Target, a DUF6950 domain-containing protein: MTRFSFWRPALAAYFDSVKDREFAWGTHDCALFSAGGVEAMTGIDFAAGYRGRYSSLAGGLRLLRAEGFATHADLAAKHFAEIHPSQAQVGDIAAIRADDAGLYALGLVQGARILFLSVEGGIGSSDLLSAERAFRI

Starting binder, a nanobody numbered sequentially along its chain: QVQLQESGGGLVQAGGSLRLSCAASGSILSSYFVGWYRQAPGKLRELVAAITPIGITFYADSVKGRFTISRDNAKNTVYLQMNSLKAEDTAVYYCNAERATRDGLYDYWGQGTQVTVSS

Predicted structure:
């Protein structure tokens, strides 16, 4: 709905531009990977206030909570409509539970898979139907 | 409202180079998806190069390796560097700036600049 006319090649070029980038909290992590894809497609950076302002998972969570968000999925919910994961399409955001404390890993939907940035490095994937939340981009 | 003005077109020999400029007023181009399009007589307008707000670029296959899009935020201007020009590059070149909002997709066009490549 709010995507550029050529959002598909923009997203593809984004993936190519980051495919070899190393994981780093605050510059290239699962939330910032996903937010970068959204910005490539829409011009909207829902993580603009966080980039470069933390260097650890705990630091990032402190910034979120200082802004009144429990998770970065709640941050995404501020900017985009939440949908059922079964309705997610290419370029939408999906959230998968990352731990028992209710934290989410964010990823970009690519058909039946979600692409996400792994802490161990590189772009991984997960089954879309394993997602708990999704957001229409 | 955004107003776009293209410049830098003209007549050039095959193998030569030109740099097109798209200067904006009324708004900051760095927040826009900016594309260079071209239209030859009797042909449909086609996208040849684009730059996203985050600076990611991409190109039509017909111009890859020859054309480079870039942005100068201080001058609020987007450029198209065209090298190794061929007769088939002859067209009117248009700049388009596109912005996505909650209310819809908005775009703005320049009036175009003619590029003629002679053999």
């Amino acid at each position: 709905m709010t995507r550029f006319s050529f959002w598909r090649p923009a997203l593809a070029a984004y993936f190519d531009s980051v495919k070899d980038r190393e994981f780093a909290w605050g510059t290239h992590d699962c939330a910032l990977f996903s937010a970068g894809g959204v910005e490539a497609m829409t011009g909207i950076d829902f993580a603009a206030g966080y980039r470069g302002r933390y260097s650890s998972l705990a630091g990032g969570l402190r910034l979120l909570r200082a802004e009144g968000f429990a998770t970065h999925a709640d941050l995404a919910a501020k900017h985009f409509a939440e949908i059922h994961p079964s309705q997610a399409q290419v370029g939408d955001i999906a959230a998968i539970r990352a731990d028992d404390a209710g934290l989410y890993a964010l990823g970009l939907v690519q058909g039946a898979r979600i692409l996400f940035l792994s802490v161990e490095g590189g772009i991984g994937s997960s089954d879309l139907l394993s997602a708990e939340r999704a957001f229409r981009i | 409202q955004v107003q776009l003005q293209e410049s830098g077109g003209g007549l050039v020999q095959a193998g030569g180079s030109l740099r097109l400029s798209c200067a904006a007023s009324g708004s900051i181009l760095s927040s826009y998806f900016v594309g260079w399009y071209r239209q030859a007589p009797g042909k449909l307008r086609e996208l040849v190069a684009a730059i996203t707000p985050i600076g990611i670029t991409f190109y039509a296959d017909s111009v890859k390796g020859r054309f480079t899009i870039s942005r100068d935020n201080a001058k609020n201007t987007v450029y198209l560097q065209m090298n190794s020009l061929k007769a088939e590059d002859t067209a009117v070149y248009y700049c388009n700036a596109e912005r996505a909002t909650r209310d819809g997709l908005y775009d703005y066009w320049g009036q175009g600049t003619q590029v003629t490549v002679s053999s």

The site combined the target's N-terminal loop, including the aromatic rings of Phe4 and Phe6, with a neighbouring helical surface built from Pro9, Ala10, Ala13, Tyr14, Glu39 and Ala40. All structures and outcomes described here came from model predictions, and none from experiment.

The binder's Phe33, in CDR1, rested against both target phenylalanines, while framework Tyr37 and Leu47 flanked target Phe6. From CDR2, Pro53 met target Phe4 and Gly43, and Ile54, Ile56 and Phe58 covered the helical surface. From CDR3, Ala100 lay against the N-terminal loop and Glu98 hydrogen-bonded to target Ser5. Each mutant was made from the running best, initially this design.

With Phe33Leu + Ala100Pro, predicted binding was far weaker, and neither mutation was kept. Leu33 still reached target Phe4 and Phe6, and Pro100 added target Arg3 to the alanine's contacts with Thr2, Phe4 and Thr42. However, the binder's Tyr37 lost touch with target Phe6. Proline restricts the backbone and leucine is smaller than phenylalanine, so either could have shifted the fit around the target's loop.

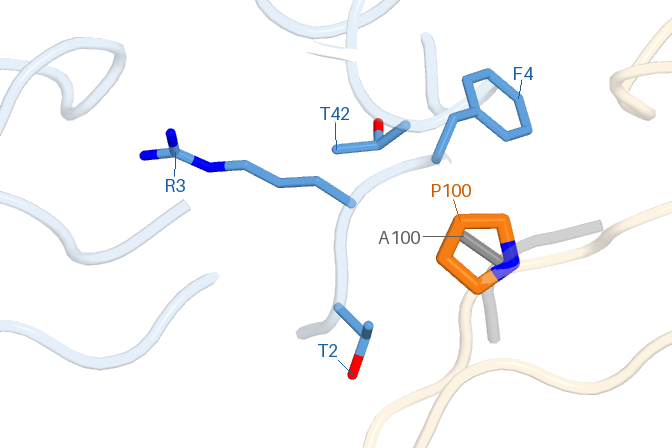
Ala100Pro beside target Thr2, Arg3, Phe4 and Thr42, with the old side chain gray, the new one orange and target residues blue. Dashes in these pictures mark polar contacts in a single prediction; the discussion ignores those that don't recur across predictions.

Ile56Glu + Glu98His made predicted affinity fall sharply. Ile56 had covered target Ala13 and Tyr14, while Glu98 had lain against target Phe4 and hydrogen-bonded to the backbone and side chain of Ser5. The mutant could not be placed reliably on the target, so its contacts were unknown. Putting a charge on a nonpolar patch and removing a carboxylate from its hydrogen-bond partners were both plausible costs.

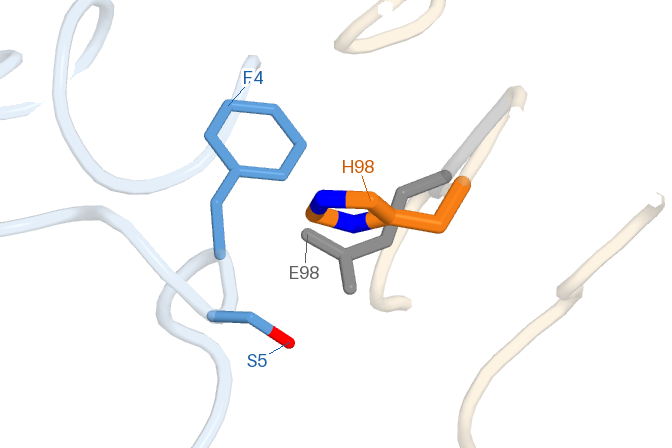
Glu98His near target Phe4 and Ser5, with the mutant laid onto the earlier design's pose.

Phe33Val + Ile56Glu was far inferior by the score and gave no dependable binding geometry. Valine is much shorter than the ring that had spanned target Phe4 and Phe6. Glutamate at 56 would probably have had to shed water beside target Ala13 and Tyr14, neither of which offers a positive charge in return. The two effects could not be separated.

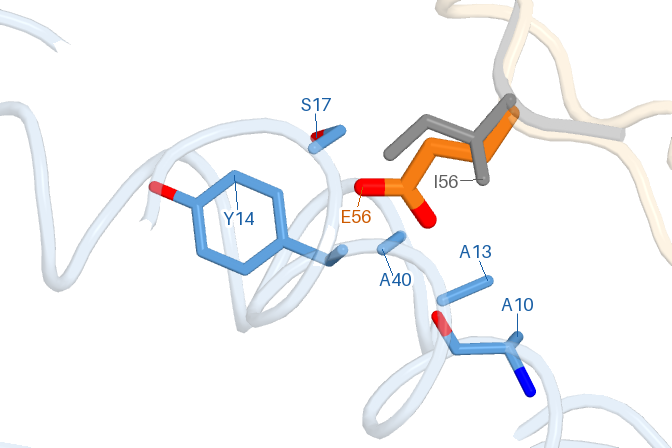
Ile56Glu superimposed on the earlier design's pose, among target Ala10, Ala13, Tyr14, Ser17 and Ala40.

For Glu98Gln + Thr101Ser, the modelled interaction got much weaker, and the arrangement of the complex became uncertain. Thr101 had only grazed target Thr2, whereas Glu98 had held target Ser5, which made position 98 the likelier cause, though it was not isolated. Glutamine keeps glutamate's shape but loses its charge and trades an acceptor oxygen for a donor group. Even so conservative a change can upset a hydrogen-bond network.

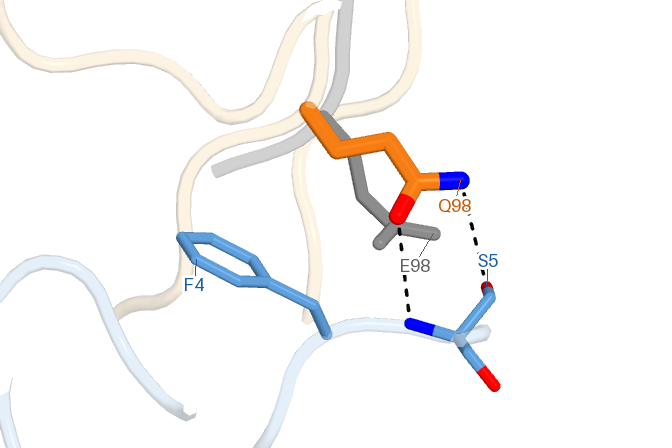
Glu98Gln next to target Phe4 and Ser5.

Ile56Ser was predicted to be very harmful, and the starting design remained the running best. Here a single mutation was enough to leave the binder without a trustworthy placement. Serine is small and polar, so the result suggested that the patch at target Ala13 and Tyr14 needed the hydrocarbon bulk that isoleucine had supplied.

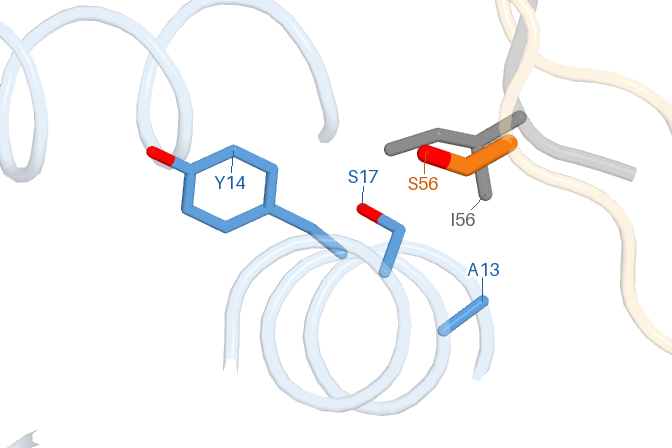
Ile56Ser facing target Ala13, Tyr14 and Ser17.

Phe33Met + Ile56Leu raised predicted affinity and became the running best. Met33 kept the contact with target Phe4 but gave up Phe6, and Leu56 covered target Ala13 and Tyr14 as isoleucine had. Elsewhere, the binder's Leu105 gained a contact with target Ser5, and its Ile54 lost one with target Tyr14. Both new side chains were hydrophobic, and their different shapes may have let the loops settle more comfortably. Neither could be credited alone.

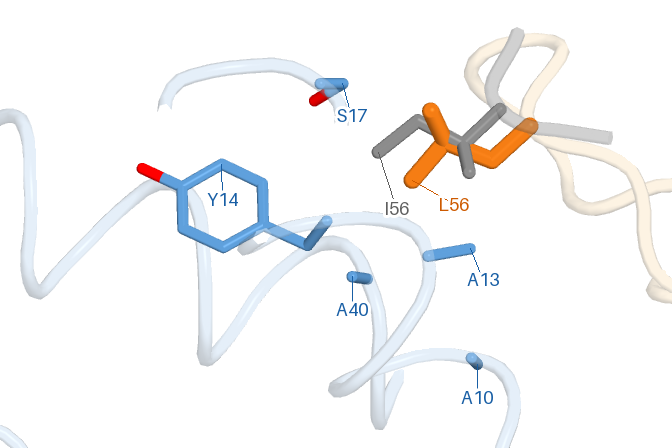
Ile56Leu among target Ala10, Ala13, Tyr14, Ser17 and Ala40.

On that background, Ile54Asn + Gly104Glu gave stronger predicted binding, and both mutations were carried forward. Ile54 had touched target Glu39 and Ala40, whereas Asn54 touched only Glu39. Gly104 had made no lasting contact, but Glu104 formed a backbone hydrogen bond with target Thr2, and the binder's Leu105 moved from target Ser5 to Phe4. A polar amide may have suited the neighbourhood of charged Glu39 better than isoleucine did, or the gain may have come from the adjusted CDR3.

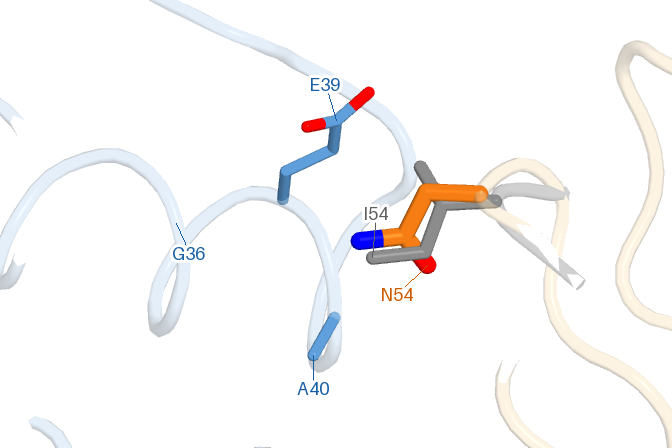
Ile54Asn beside target Gly36, Glu39 and Ala40.

The reversion Met33Phe left predicted affinity about the same, so Met33 stayed. The restored ring contacted target Phe4, just as methionine did, without recovering its original contact with Phe6. In this background, either large hydrophobic side chain appeared to serve, and aromatic character brought no evident advantage.

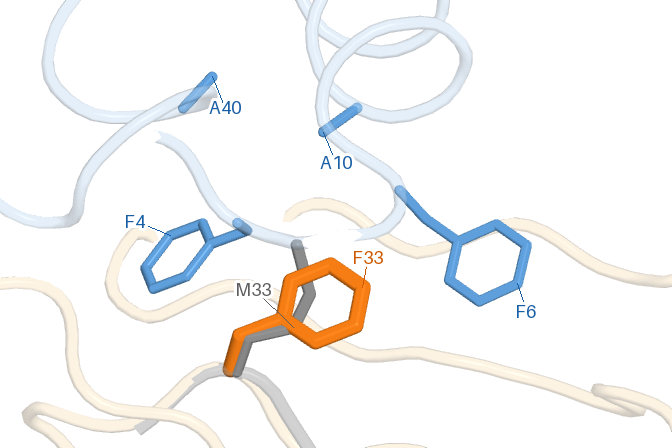
Met33Phe with target Phe4, Phe6, Ala10 and Ala40.

Phe58Tyr + Leu105Ser weakened the modelled interaction greatly, and no reliable complex emerged. Phe58 had sat against target Phe6, Pro9 and Ala10, and Leu105 against target Phe4. Each mutation brought a hydroxyl to a nonpolar contact, and serine also removed most of leucine's bulk. Either or both could have been responsible.

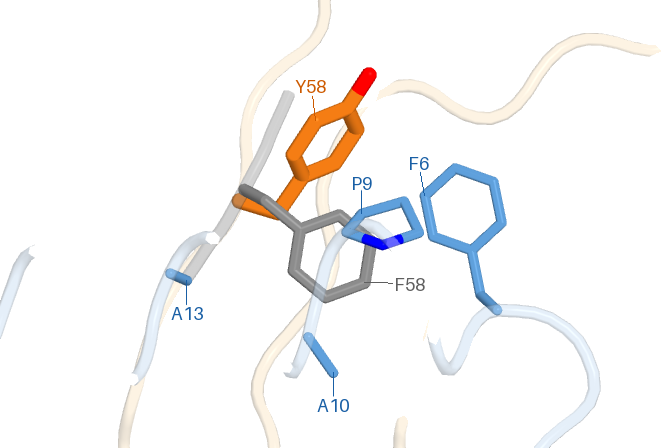
Phe58Tyr near target Phe6, Pro9, Ala10 and Ala13.

Leu56Ile, a return to the original residue, was predicted to be helpful and gave the new running best. Both isomers contacted target Ala13 and Tyr14, and the differences appeared nearby. The binder's Thr52 and Asn54 now met target Ala40, and Asn54 hydrogen-bonded to the backbone of target Gly36. Isoleucine branches closer to the backbone, which may have seated CDR2 better once Asn54 was present. Leucine had arrived in a favourable pair, but that had not established it as the better residue.

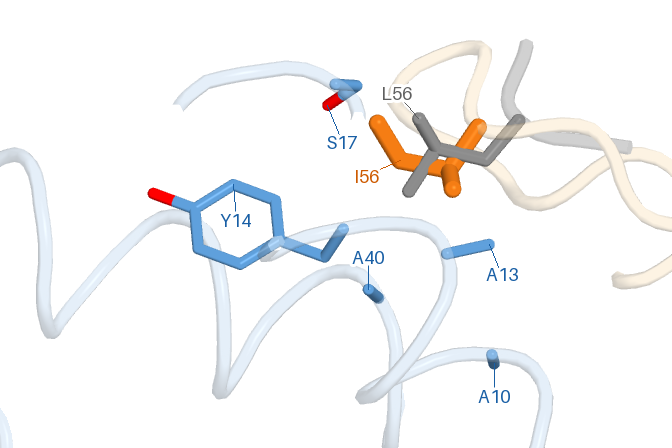
Leu56Ile shown with target Ala10, Ala13, Tyr14, Ser17 and Ala40.

Predicted affinity fell steeply with Met33Val + Glu98Ser, and the binder's position could no longer be assigned with confidence. Both mutations shortened side chains that had reached the target's N-terminal loop. Valine may have fallen short of target Phe4, and serine probably could not span the distance over which Glu98 had bonded to target Ser5.

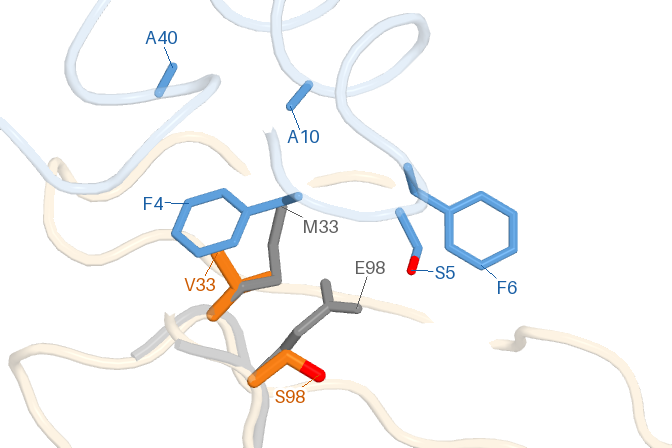
Met33Val + Glu98Ser laid onto the earlier design's pose, with target Phe4, Ser5, Phe6, Ala10 and Ala40.

Asn54Tyr + Ile56Thr was much inferior to the running best by the score, and its contacts could not be determined. Tyrosine put a bulky ring where a small amide had bonded to target Gly36 and fitted against Glu39 and Ala40. Threonine kept isoleucine's branching but offered less nonpolar surface to target Ala13 and Tyr14. That reading agreed with Ile56Ser, although crowding at 54 could also have contributed.

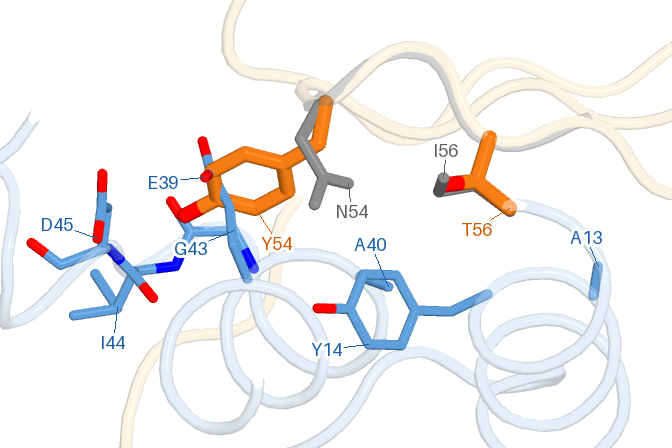
Asn54Tyr + Ile56Thr overlaid on the earlier design's pose, near target residues including Ala13, Tyr14, Glu39 and Ala40.

Phe58Tyr on its own made predicted binding far weaker. Phenylalanine had contacted target Phe6, Pro9, Ala10 and Ala13, whereas tyrosine retained only Pro9. The residues differ by just a hydroxyl, so this nonpolar surface probably lacked either room or a hydrogen-bond partner for it. This mutation might thus have sufficed to explain the earlier loss with Leu105Ser, whose own effect remained unknown.

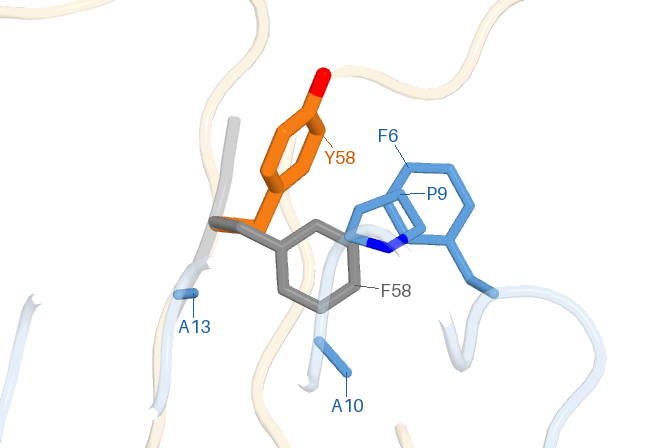
Phe58Tyr alongside target Phe6, Pro9, Ala10 and Ala13.

Glu98Tyr + Arg102Tyr was predicted to be severely harmful, leaving no well-defined complex to inspect. Arg102 had made a backbone hydrogen bond with target Thr2, and Glu98 had anchored target Ser5. An aromatic ring was unlikely to reproduce the carboxylate's geometry. Every replacement of Glu98 had fared badly, but each had come with a second mutation, so its importance was an inference.

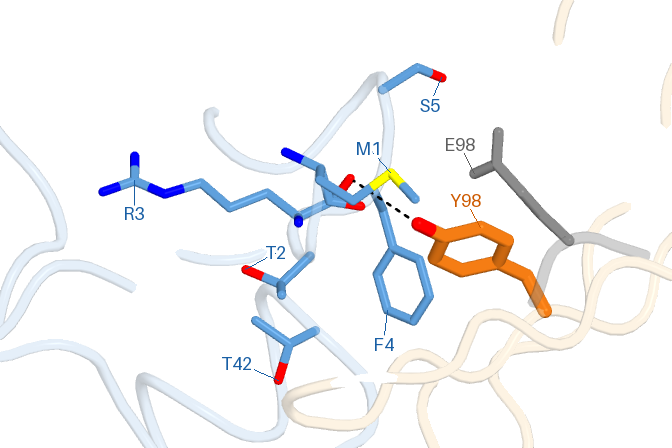
Glu98Tyr beside target Met1 through Ser5 and Thr42.

With Phe58His + Glu104Thr, the modelled interaction got far weaker. Like tyrosine, His58 kept target Pro9 and lost Phe6, Ala10 and Ala13. Thr104 made a backbone hydrogen bond with target Thr2, which Glu104 only brushed in the running best, but this did not compensate. The contacts pointed to the smaller, more polar ring at 58 as the likelier cause.

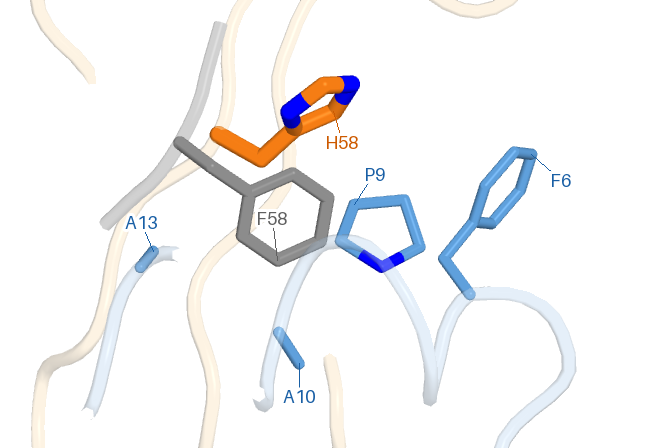
Phe58His facing target Phe6, Pro9, Ala10 and Ala13.

Asn54Lys + Phe58Lys caused a large fall in predicted affinity, with no credible placement on the target. Lysine at 54 might in principle have paired with target Glu39, but it replaced the amide that had fitted beside Gly36 and Ala40. At 58, a flexible, charged chain was presumably a poor substitute for a flat hydrophobic ring. Neither mutation was kept.

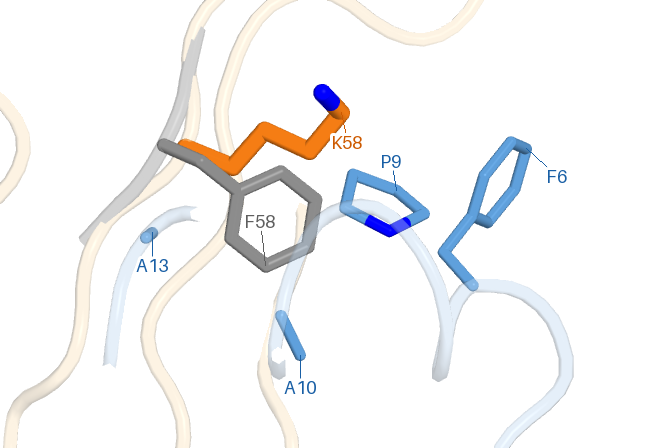
Phe58Lys placed on the earlier design's pose, with target Phe6, Pro9, Ala10 and Ala13.

The best design overall carried Phe33Met + Ile54Asn + Gly104Glu, with isoleucine restored at 56. Its predicted binding was far stronger than that of the starting design, and its interface was modelled with confidence.

Its sequence was: QVQLQESGGGLVQAGGSLRLSCAASGSILSSYMVGWYRQAPGKLRELVAAITPNGITFYADSVKGRFTISRDNAKNTVYLQMNSLKAEDTAVYYCNAERATRDELYDYWGQGTQVTVSS

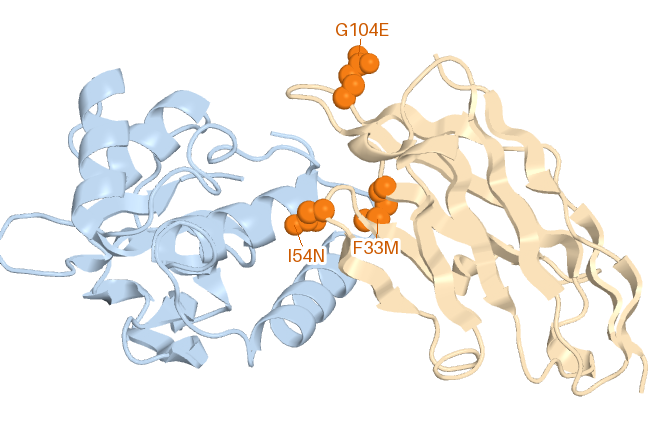
The whole final complex, with the target pale blue, the binder pale orange and side chains that differ from the start as orange spheres.

On the target's helical surface, the predictions favoured closely fitting hydrophobic side chains from CDR2. The clearest evidence was for the binder's Phe58 against target Phe6, Pro9, Ala10 and Ala13, and its Ile56 against target Ala13 and Tyr14, where leucine was workable but inferior in the direct comparison. Beside them, a small polar Asn54 could bond to the backbone of target Gly36, although its benefit was seen only together with Glu104.

At the target's N-terminal loop, they favoured methionine or phenylalanine at binder position 33 against target Phe4, and keeping Glu98 as the partner of target Ser5. The binder's Pro53, Ala100 and Leu105 also surrounded target Phe4, its Tyr37 and Leu47 met target Phe6, and its Thr101 and Arg102 made backbone hydrogen bonds with target Thr2. The predictions argued against small or polar residues at 56 and against added polarity at 58, even a single hydroxyl. On the less certain evidence of paired mutations, they also discouraged shortening residue 33, placing proline at 100 or replacing Glu98.